# Nanobody replacements against a Blastopirellula cupin domain protein

The target was a cupin domain protein from Blastopirellula, possibly a single domain of the full protein. Its site for the nanobody (VHH) spanned strands and loops.

Target sequence: MDIFNLDEVPAFTTKDSSEIRELLSHRNSAIRQQSLAEARIPIGRQTIAHYHKKTEEIYYITQGTAEMKIDGEVQSVTVGDAIAIPPGATHQITNTGAVELRLLCCCAPPYEDHDTVLLED

Starting nanobody: QVQLAESGGGLVQAGGSLRLSCAASGRDYTAAAMGWFRQAPGKERDFVAGIDIFNGDTYYADSVKGRFTITRDNYKNTLYLQMDSLKPEDTAVYYCKGAFKSRRRSSALDVWGQGTLVTVSS

Modelled complex:
């Protein structure tokens, strides 16, 4: 049985100071068609704007409040919100709140770096 | 709808203390996180301190760590900012901000207070 706890999974710190923890994927379990990670974004910071070529993504907010931008549309989100991100949709989330932003990222097909196109210049 | 009301601002000498209060009122909303921001003359609104309502974790800007303390009174639904060892650079309008969930809406409601002026004289 493949069971992983957030406290046992190594975090990777990105250029935008967010921390990513891959909880379940084809890399560490029997799961093949999706992946699950946690992202943490510091106060006043944002992810790099990007899109996925084939992967659809769900963000589920577990802590804090943020501004979610998808293809130019902007909405405020907070704990308990689920956000659908279709393939090809450019998205960026900004921590606009007063606490660390935490969210789960579900990807299907699984997250892959080569499927991700960053729009940072 | 949710309303936030700040109080406790004023004029204080450097090295002095103030306590800001932020009272939240309204129904059909649940708070997720609350915090304080400030806007100095000619500057953008900056983060000061925050508290997560569910786990109680606190967050501070580096410029105020060790001098400011954020607390919340769950019974009174009131957020506090204790400001000690005040400096002239702390002079700003201080805003309370809350993120609230509505039972009737799918999206979060960001609420700001009207602001309270803090002036720290040298």
């Amino acid at each position: 049985m493949d069971i992983f706890n957030l406290d046992e999974v190594p975090a990777f710190t990105t250029k935008d100071s967010s921390e990513i923890r891959e909880l379940l994927s084809h890399r560490n379990s029997a799961i093949r068609q999706q992946s699950l990670a946690e992202a943490r974004i510091p106060i006043g910071r944002q992810t790099i704007a990007h899109y996925h070529k084939k992967t659809e993504e769900i963000y589920y907010i577990t802590q804090g409040t943020a501004e979610m931008k998808i293809d130019g549309e902007v909405q405020s989100v907070t704990v308990g919100d689920a956000i659908a991100i279709p393939p090809g949709a450019t998205h960026q989330i900004t921590n606009t709140g007063a606490v660390e932003l935490r969210l789960l990222c579900c990807c299907a097909p699984p997250y892959e770096d080569h499927d991700t196109v960053l729009l940072e210049d | 709808q949710v309303q936030l009301a700040e109080s406790g601002g004023g004029l204080v000498q450097a090295g002095g203390s103030l306590r800001l209060s932020c009272a939240a009122s309204g129904r059909d909303y649940t708070a997720a996180a609350m915090g304080w921001f400030r806007q100095a003359p000619g500057k953008e609104r900056d983060f000061v301190a925050g508290i997560d309502i569910f786990n109680g974790d606190t967050y501070y800007a580096d410029s105020v760590k060790g001098r400011f303390t954020i607390t919340r009174d769950n019974y009174k639904n009131t957020l506090y900012l204790q400001m000690d060892s005040l400096k002239p650079e702390d002079t700003a309008v201080y805003y309370c901000k809350g993120a609230f969930k509505s039972r009737r809406r799918s999206s979060a409601l960001d609420v700001w207070g009207q602001g309270t002026l803090v002036t720290v004289s040298s």

The target's loops offered nonpolar surface at Ile43, Val79, Ala98 and Val99, while its strands carried polar Gln63, Thr65, Ser76 and Thr78. All structures and binding outcomes here were computed predictions, and none was measured experimentally. Numbering runs sequentially along each chain and follows no antibody scheme.

## Round 1: Tyr59 to Ile, Ala108 to Ser

Replacing Tyr59 with Ile and Ala108 with Ser put the variant far behind the starting design in the prediction. In CDR2, Tyr59 had rested against target Ile43, Val99 and Glu100 and hydrogen-bonded to Gln63. In CDR3, Ala108 had lain along target Ser76 to Thr78. Isoleucine lacks tyrosine's ring and hydroxyl, but the variant could not be placed reliably, and neither replacement could be blamed alone.

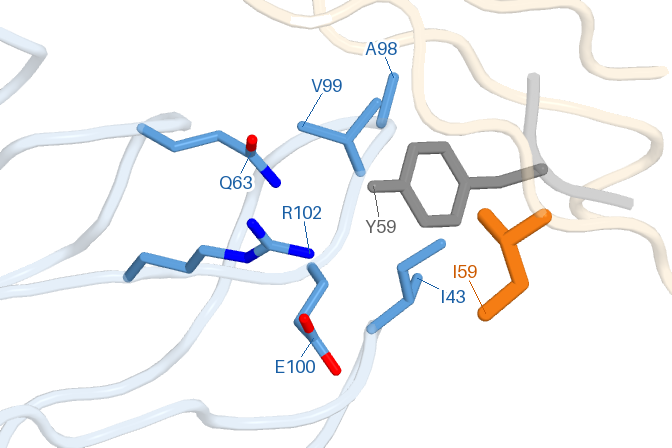
Tyr59 to Ile near target Ile43, Gln63 and Val99, with the old side chain gray, the new one orange and target residues blue. Each close-up shows one of several predicted models, with close polar atoms joined by dashes; the discussion ignores those that don't recur across predictions.

## Round 2: Ala99 to Gly

Changing CDR3 Ala99 to Gly came out ahead and gave the new working design. Alanine had pressed against target Thr65, which glycine only grazed. Binder Lys101 gained a hydrogen bond to the target's Val79 backbone, and binder Asp110 switched its hydrogen bond from target Ser76 to Thr96. Losing the methyl group may have let the loop settle differently.

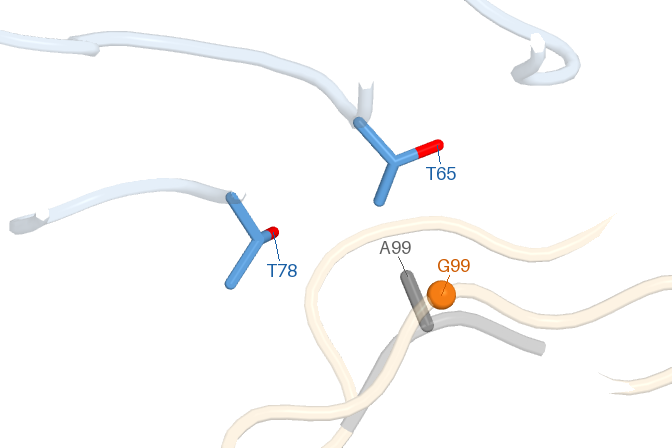
Ala99 to Gly beside target Thr65 and Thr78.

## Round 3: Ala108 to Val

With Ala108 changed to Val, the nanobody fell behind the working design. Valine still lay along target Ser76, Val77 and Thr78, but the main-chain hydrogen bond to Ser76 disappeared. Its branched side chain perhaps held the backbones apart.

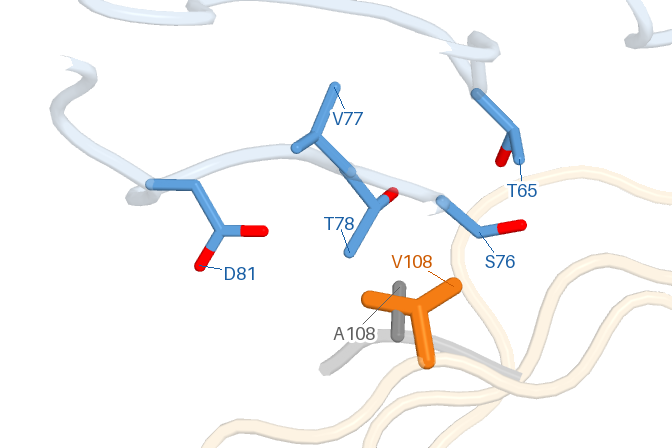
Ala108 to Val beside target Ser76, Val77 and Thr78.

## Round 4: Gly50 to Ala

The replacement of Gly50 with Ala in CDR2 came out far behind. Glycine had just brushed target Ala98 and Val99, and the variant had no dependable modelled arrangement. There may have been no room for even a methyl group.

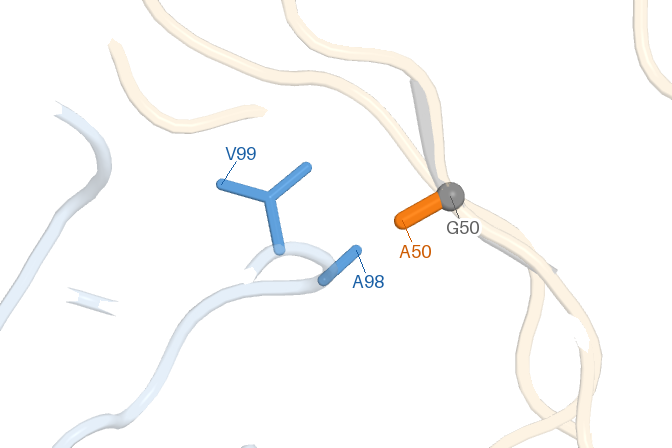
Gly50 to Ala, overlaid on the earlier design's pose, near target Ala98 and Val99.

## Round 5: Asp52 to Tyr, Tyr59 to Arg

The prediction placed Asp52 to Tyr with Tyr59 to Arg far behind. Both original residues had met target Gln63, and Tyr59 had also covered target Ile43 and Val99. Bulk at 52 or charge against nonpolar surface could have been responsible, but the complex was too uncertain to tell.

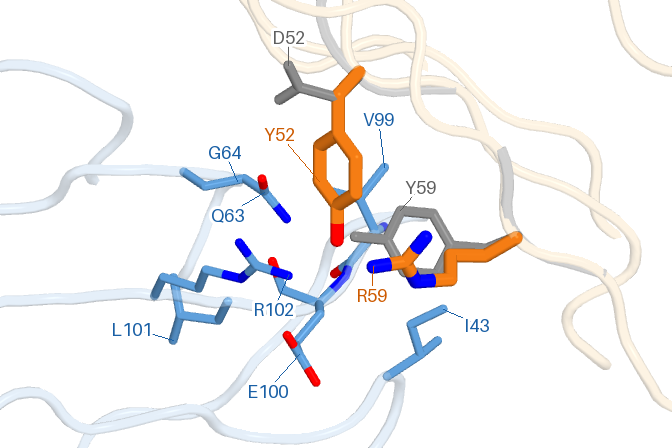
Asp52 to Tyr and Tyr59 to Arg, overlaid on the earlier pose, near target Ile43, Gln63 and Val99.

## Round 6: Asp57 to Glu, Lys101 to Arg

Together, Asp57 to Glu and Lys101 to Arg came out ahead, and both were kept. Asp57 had made no lasting contact, whereas glutamate, a methylene longer, reached a salt bridge with target Arg102. Arg101 stayed against target Thr78 and paired with Asp81, where lysine had bonded to the Val79 backbone. The gain came despite binder Ala108 losing its main-chain bond to target Ser76.

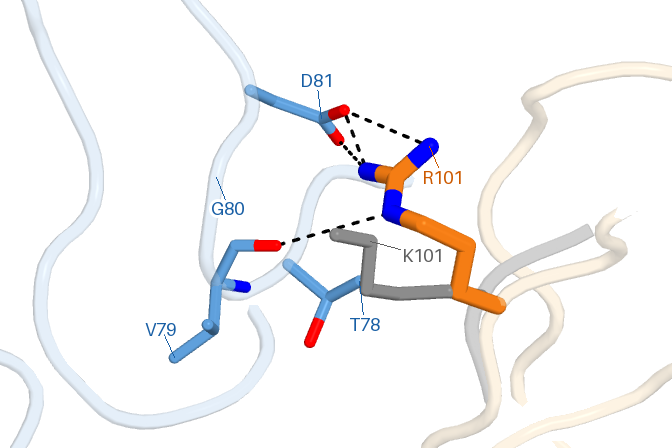
Lys101 to Arg beside target Thr78, Val79 and Asp81.

## Round 7: Asp28 to Gly, Ala33 to Asp

The CDR1 replacements Asp28 to Gly and Ala33 to Asp moved ahead in the prediction and joined the working design. Position 28 had no stable target contact before or after. Asp33 retained alanine's contact with target Val99, added Gly64, and hydrogen-bonded to Thr65 and the Ala98 backbone. Those bonds offered a plausible explanation, although the replacements were not separated.

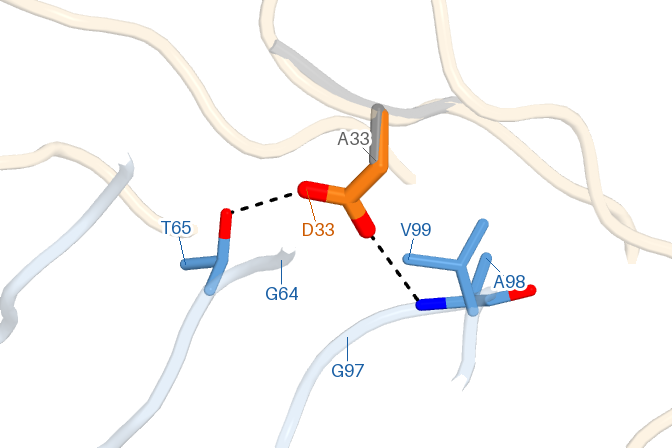
Ala33 to Asp among target Gly64, Thr65, Ala98 and Val99.

## Round 8: Ser106 to Glu, Leu109 to Pro

Ser106 to Glu with Leu109 to Pro finished about level and was not adopted. Neither original residue had engaged the target steadily, nor did Glu106. Pro109 took over target Ser76 to Thr78 from binder Ala108, so packing was largely exchanged. Added contacts from binder Arg101 to target Val79, and from binder Arg105 to the target's Ser76 backbone, brought no net benefit.

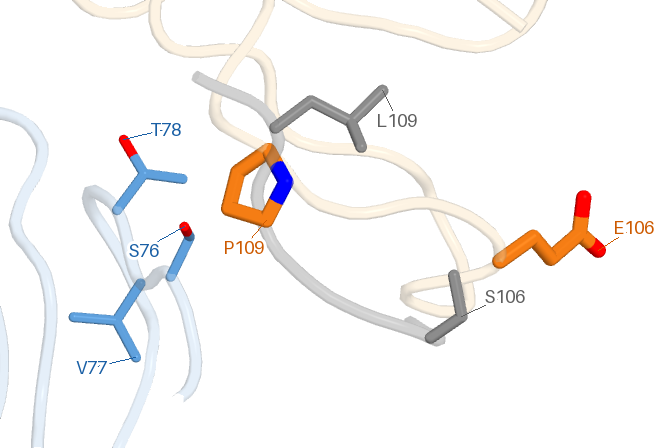
Ser106 to Glu and Leu109 to Pro with target Ser76, Val77 and Thr78.

## Round 9: Gly50 to Leu, Leu109 to His

Changing Gly50 to Leu and Leu109 to His left the variant far behind, with no trustworthy placement on the target. Leu109 had held no steady contact. Crowding at position 50, near target Ala98 and Val99, would fit the earlier alanine result, though histidine may have contributed.

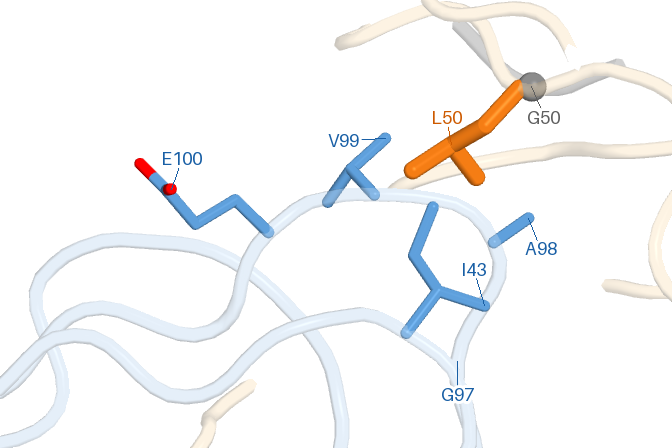
Gly50 to Leu, overlaid on the earlier pose, near target Ile43, Ala98 and Val99.

## Round 10: Arg101 to Lys

Returning Arg101 to Lys came out roughly even, so arginine stayed. Both lay against target Thr78. Arginine here bonded to the target's Val79 backbone and lysine paired with Asp81, reversing their roles in round 6. Either cation seemed adequate, which pointed to Glu57 as the likelier source of that round's gain.

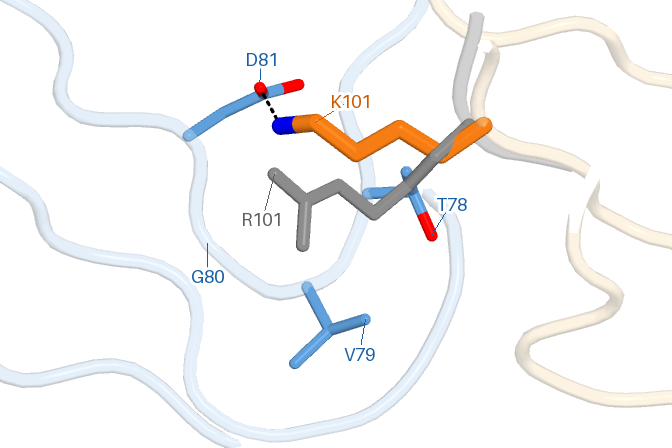
Arg101 to Lys beside target Thr78, Val79 and Asp81.

## Round 11: Asp52 to Phe, Lys97 to Arg

The pairing of Asp52 to Phe and Lys97 to Arg came out behind. Phe52 kept target Gln63 and added Val79 and Val99, while Arg97 preserved the bond to the target's Thr96 backbone and leaned on that residue. However, binder Asn55 lost its hydrogen bond to target Gln63, which may have outweighed the extra packing.

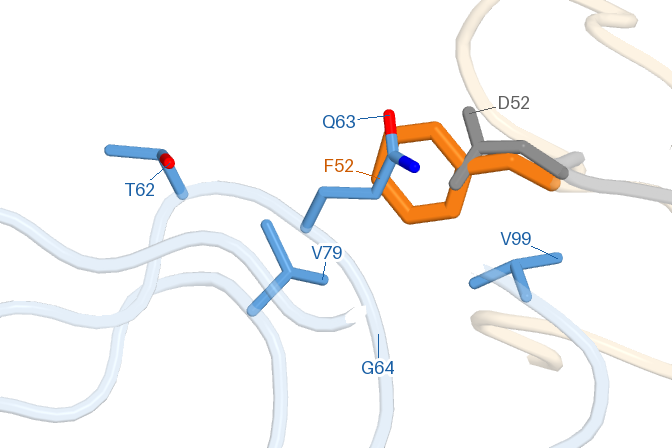
Asp52 to Phe near target Gln63, Val79 and Val99.

## Round 12: Asp33 to Met, Asp52 to Pro

With Asp33 changed to Met and Asp52 to Pro, the design dropped far behind. Methionine touched target Thr65 and Gly97 to Val99 but lost aspartate's hydrogen bonds. Pro52 kept target Gln63 and added Val99. The missing bonds, proline's constraint on CDR2, or both could explain the loss.

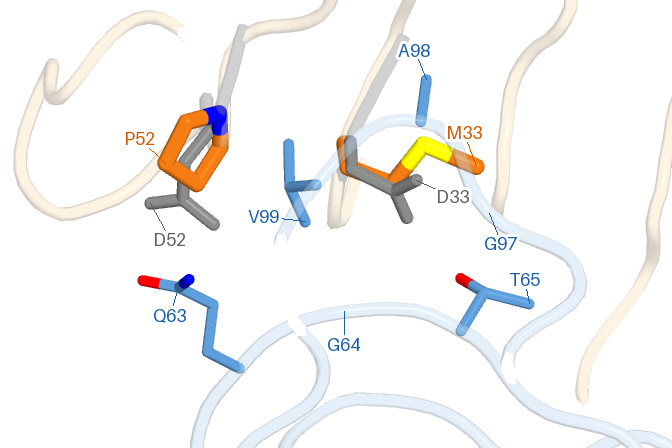
Asp33 to Met and Asp52 to Pro near target Gln63, Thr65 and Val99.

## Round 13: Asp33 to Thr

Asp33 to Thr, alone, came out far behind in the prediction. Threonine maintained contact with target Gly64 and Val99 but bonded to neither Thr65 nor the Ala98 backbone. This suggested that aspartate's value lay in its carboxylate, for which a hydroxyl was no substitute.

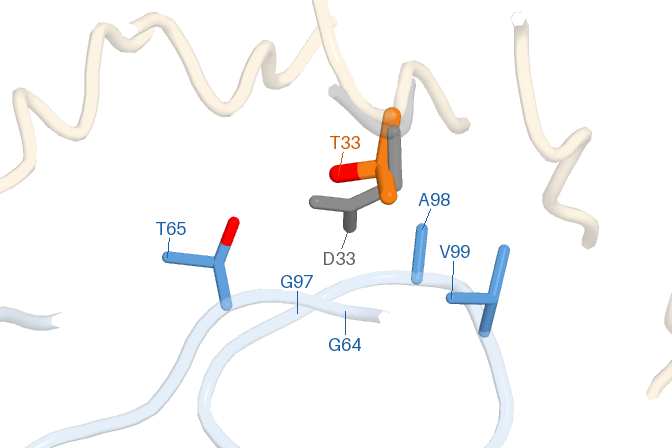
Asp33 to Thr among target Gly64, Thr65, Ala98 and Val99.

## Round 14: Asp110 to Gln

Replacing CDR3 Asp110 with Gln put the variant ahead, and it became the working design. Glutamine kept the hydrogen bond to target Thr96, added another to Ser76 and rested on Thr65. Its longer side chain, with an amide that both donates and accepts, apparently suited the gap between these residues.

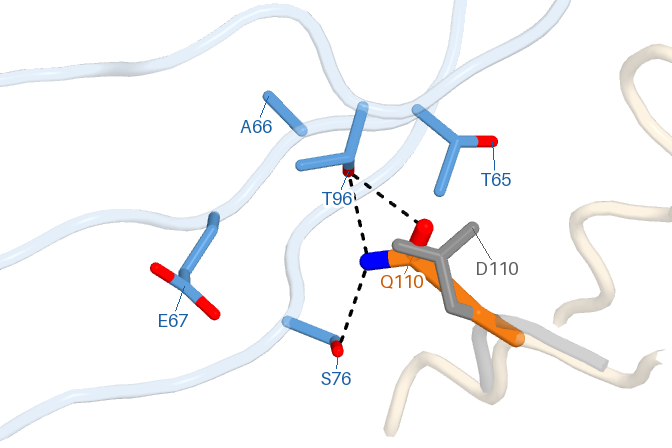
Asp110 to Gln beside target Thr65, Ser76 and Thr96.

## Round 15: Asp52 to Glu, Tyr59 to Lys

Asp52 to Glu combined with Tyr59 to Lys landed far behind. Glu52 still met target Gln63, but of tyrosine's partners Lys59 retained only target Ile43. Binder Phe54 also lost target Val79, and binder Asn55 lost its bond to target Gln63. The pair appeared to unsettle much of CDR2.

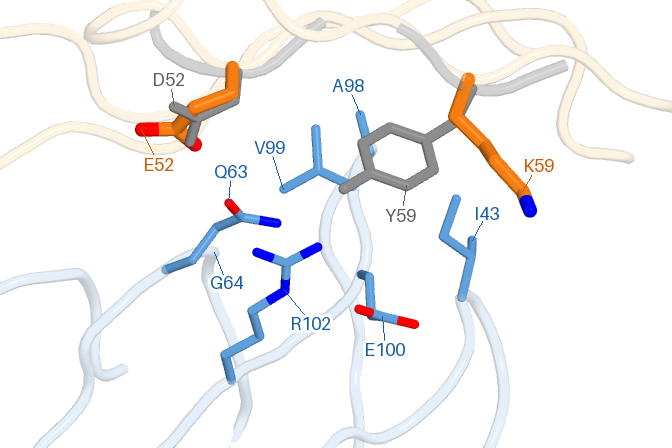
Asp52 to Glu and Tyr59 to Lys near target Ile43, Gln63 and Val99.

## Round 16: Phe54 to Tyr, Lys97 to Tyr

Phe54 to Tyr with Lys97 to Tyr came out about level and was not carried forward. Either ring at 54 covered target Val79. Tyr97 traded lysine's bond to the target's Thr96 backbone for packing against Gly97 and Ala98, possibly an even exchange.

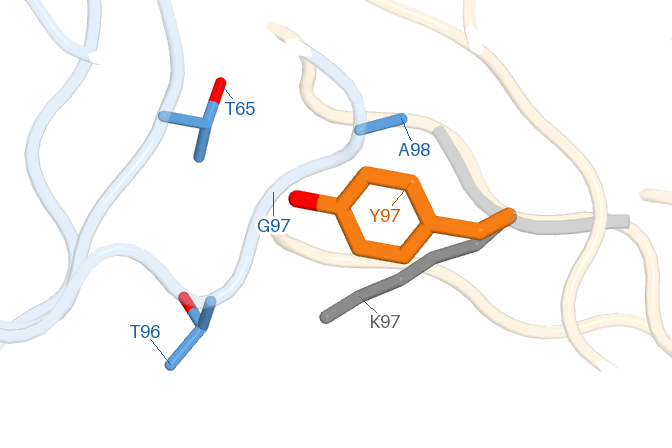
Lys97 to Tyr beside target Thr96, Gly97 and Ala98.

## The final design and the target's preferences

The best design was that of round 14, far ahead of the start in the prediction and with a confidently modelled interface. It carried Asp28 to Gly, Ala33 to Asp, Asp57 to Glu, Ala99 to Gly, Lys101 to Arg and Asp110 to Gln.

Final nanobody: QVQLAESGGGLVQAGGSLRLSCAASGRGYTAADMGWFRQAPGKERDFVAGIDIFNGETYYADSVKGRFTITRDNYKNTLYLQMDSLKPEDTAVYYCKGGFRSRRRSSALQVWGQGTLVTVSS

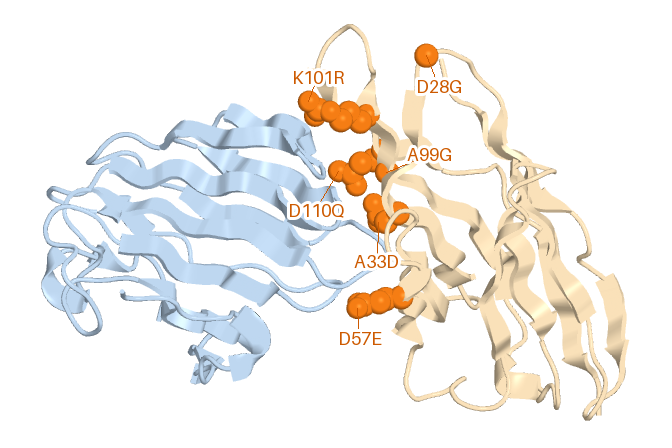
The final complex, with the target pale blue, the binder pale orange and side chains that differ from the start as orange spheres.

The predictions favored well-placed polar groups on the binder: aspartate at 33 for target Thr65 and the Ala98 backbone, glutamine at 110 for target Ser76 and Thr96, and probably glutamate at 57 for target Arg102. Lysine or arginine served at 101. Aromatic side chains covered the nonpolar surface, with binder Phe54 on target Val79, and binder Tyr59 and the unvaried framework residues Phe37 and Phe47 across the target's Ile43, Ala98 and Val99 patch.

Small residues were preferred elsewhere on the binder: glycine at 50 and 99, and alanine over valine at 108. The predictions argued against enlarging Gly50 or giving up Asp33's hydrogen bonds. Every variant that replaced Asp52 or Tyr59 also fell behind, though always alongside another change, so the results favored leaving CDR2 intact around target Gln63.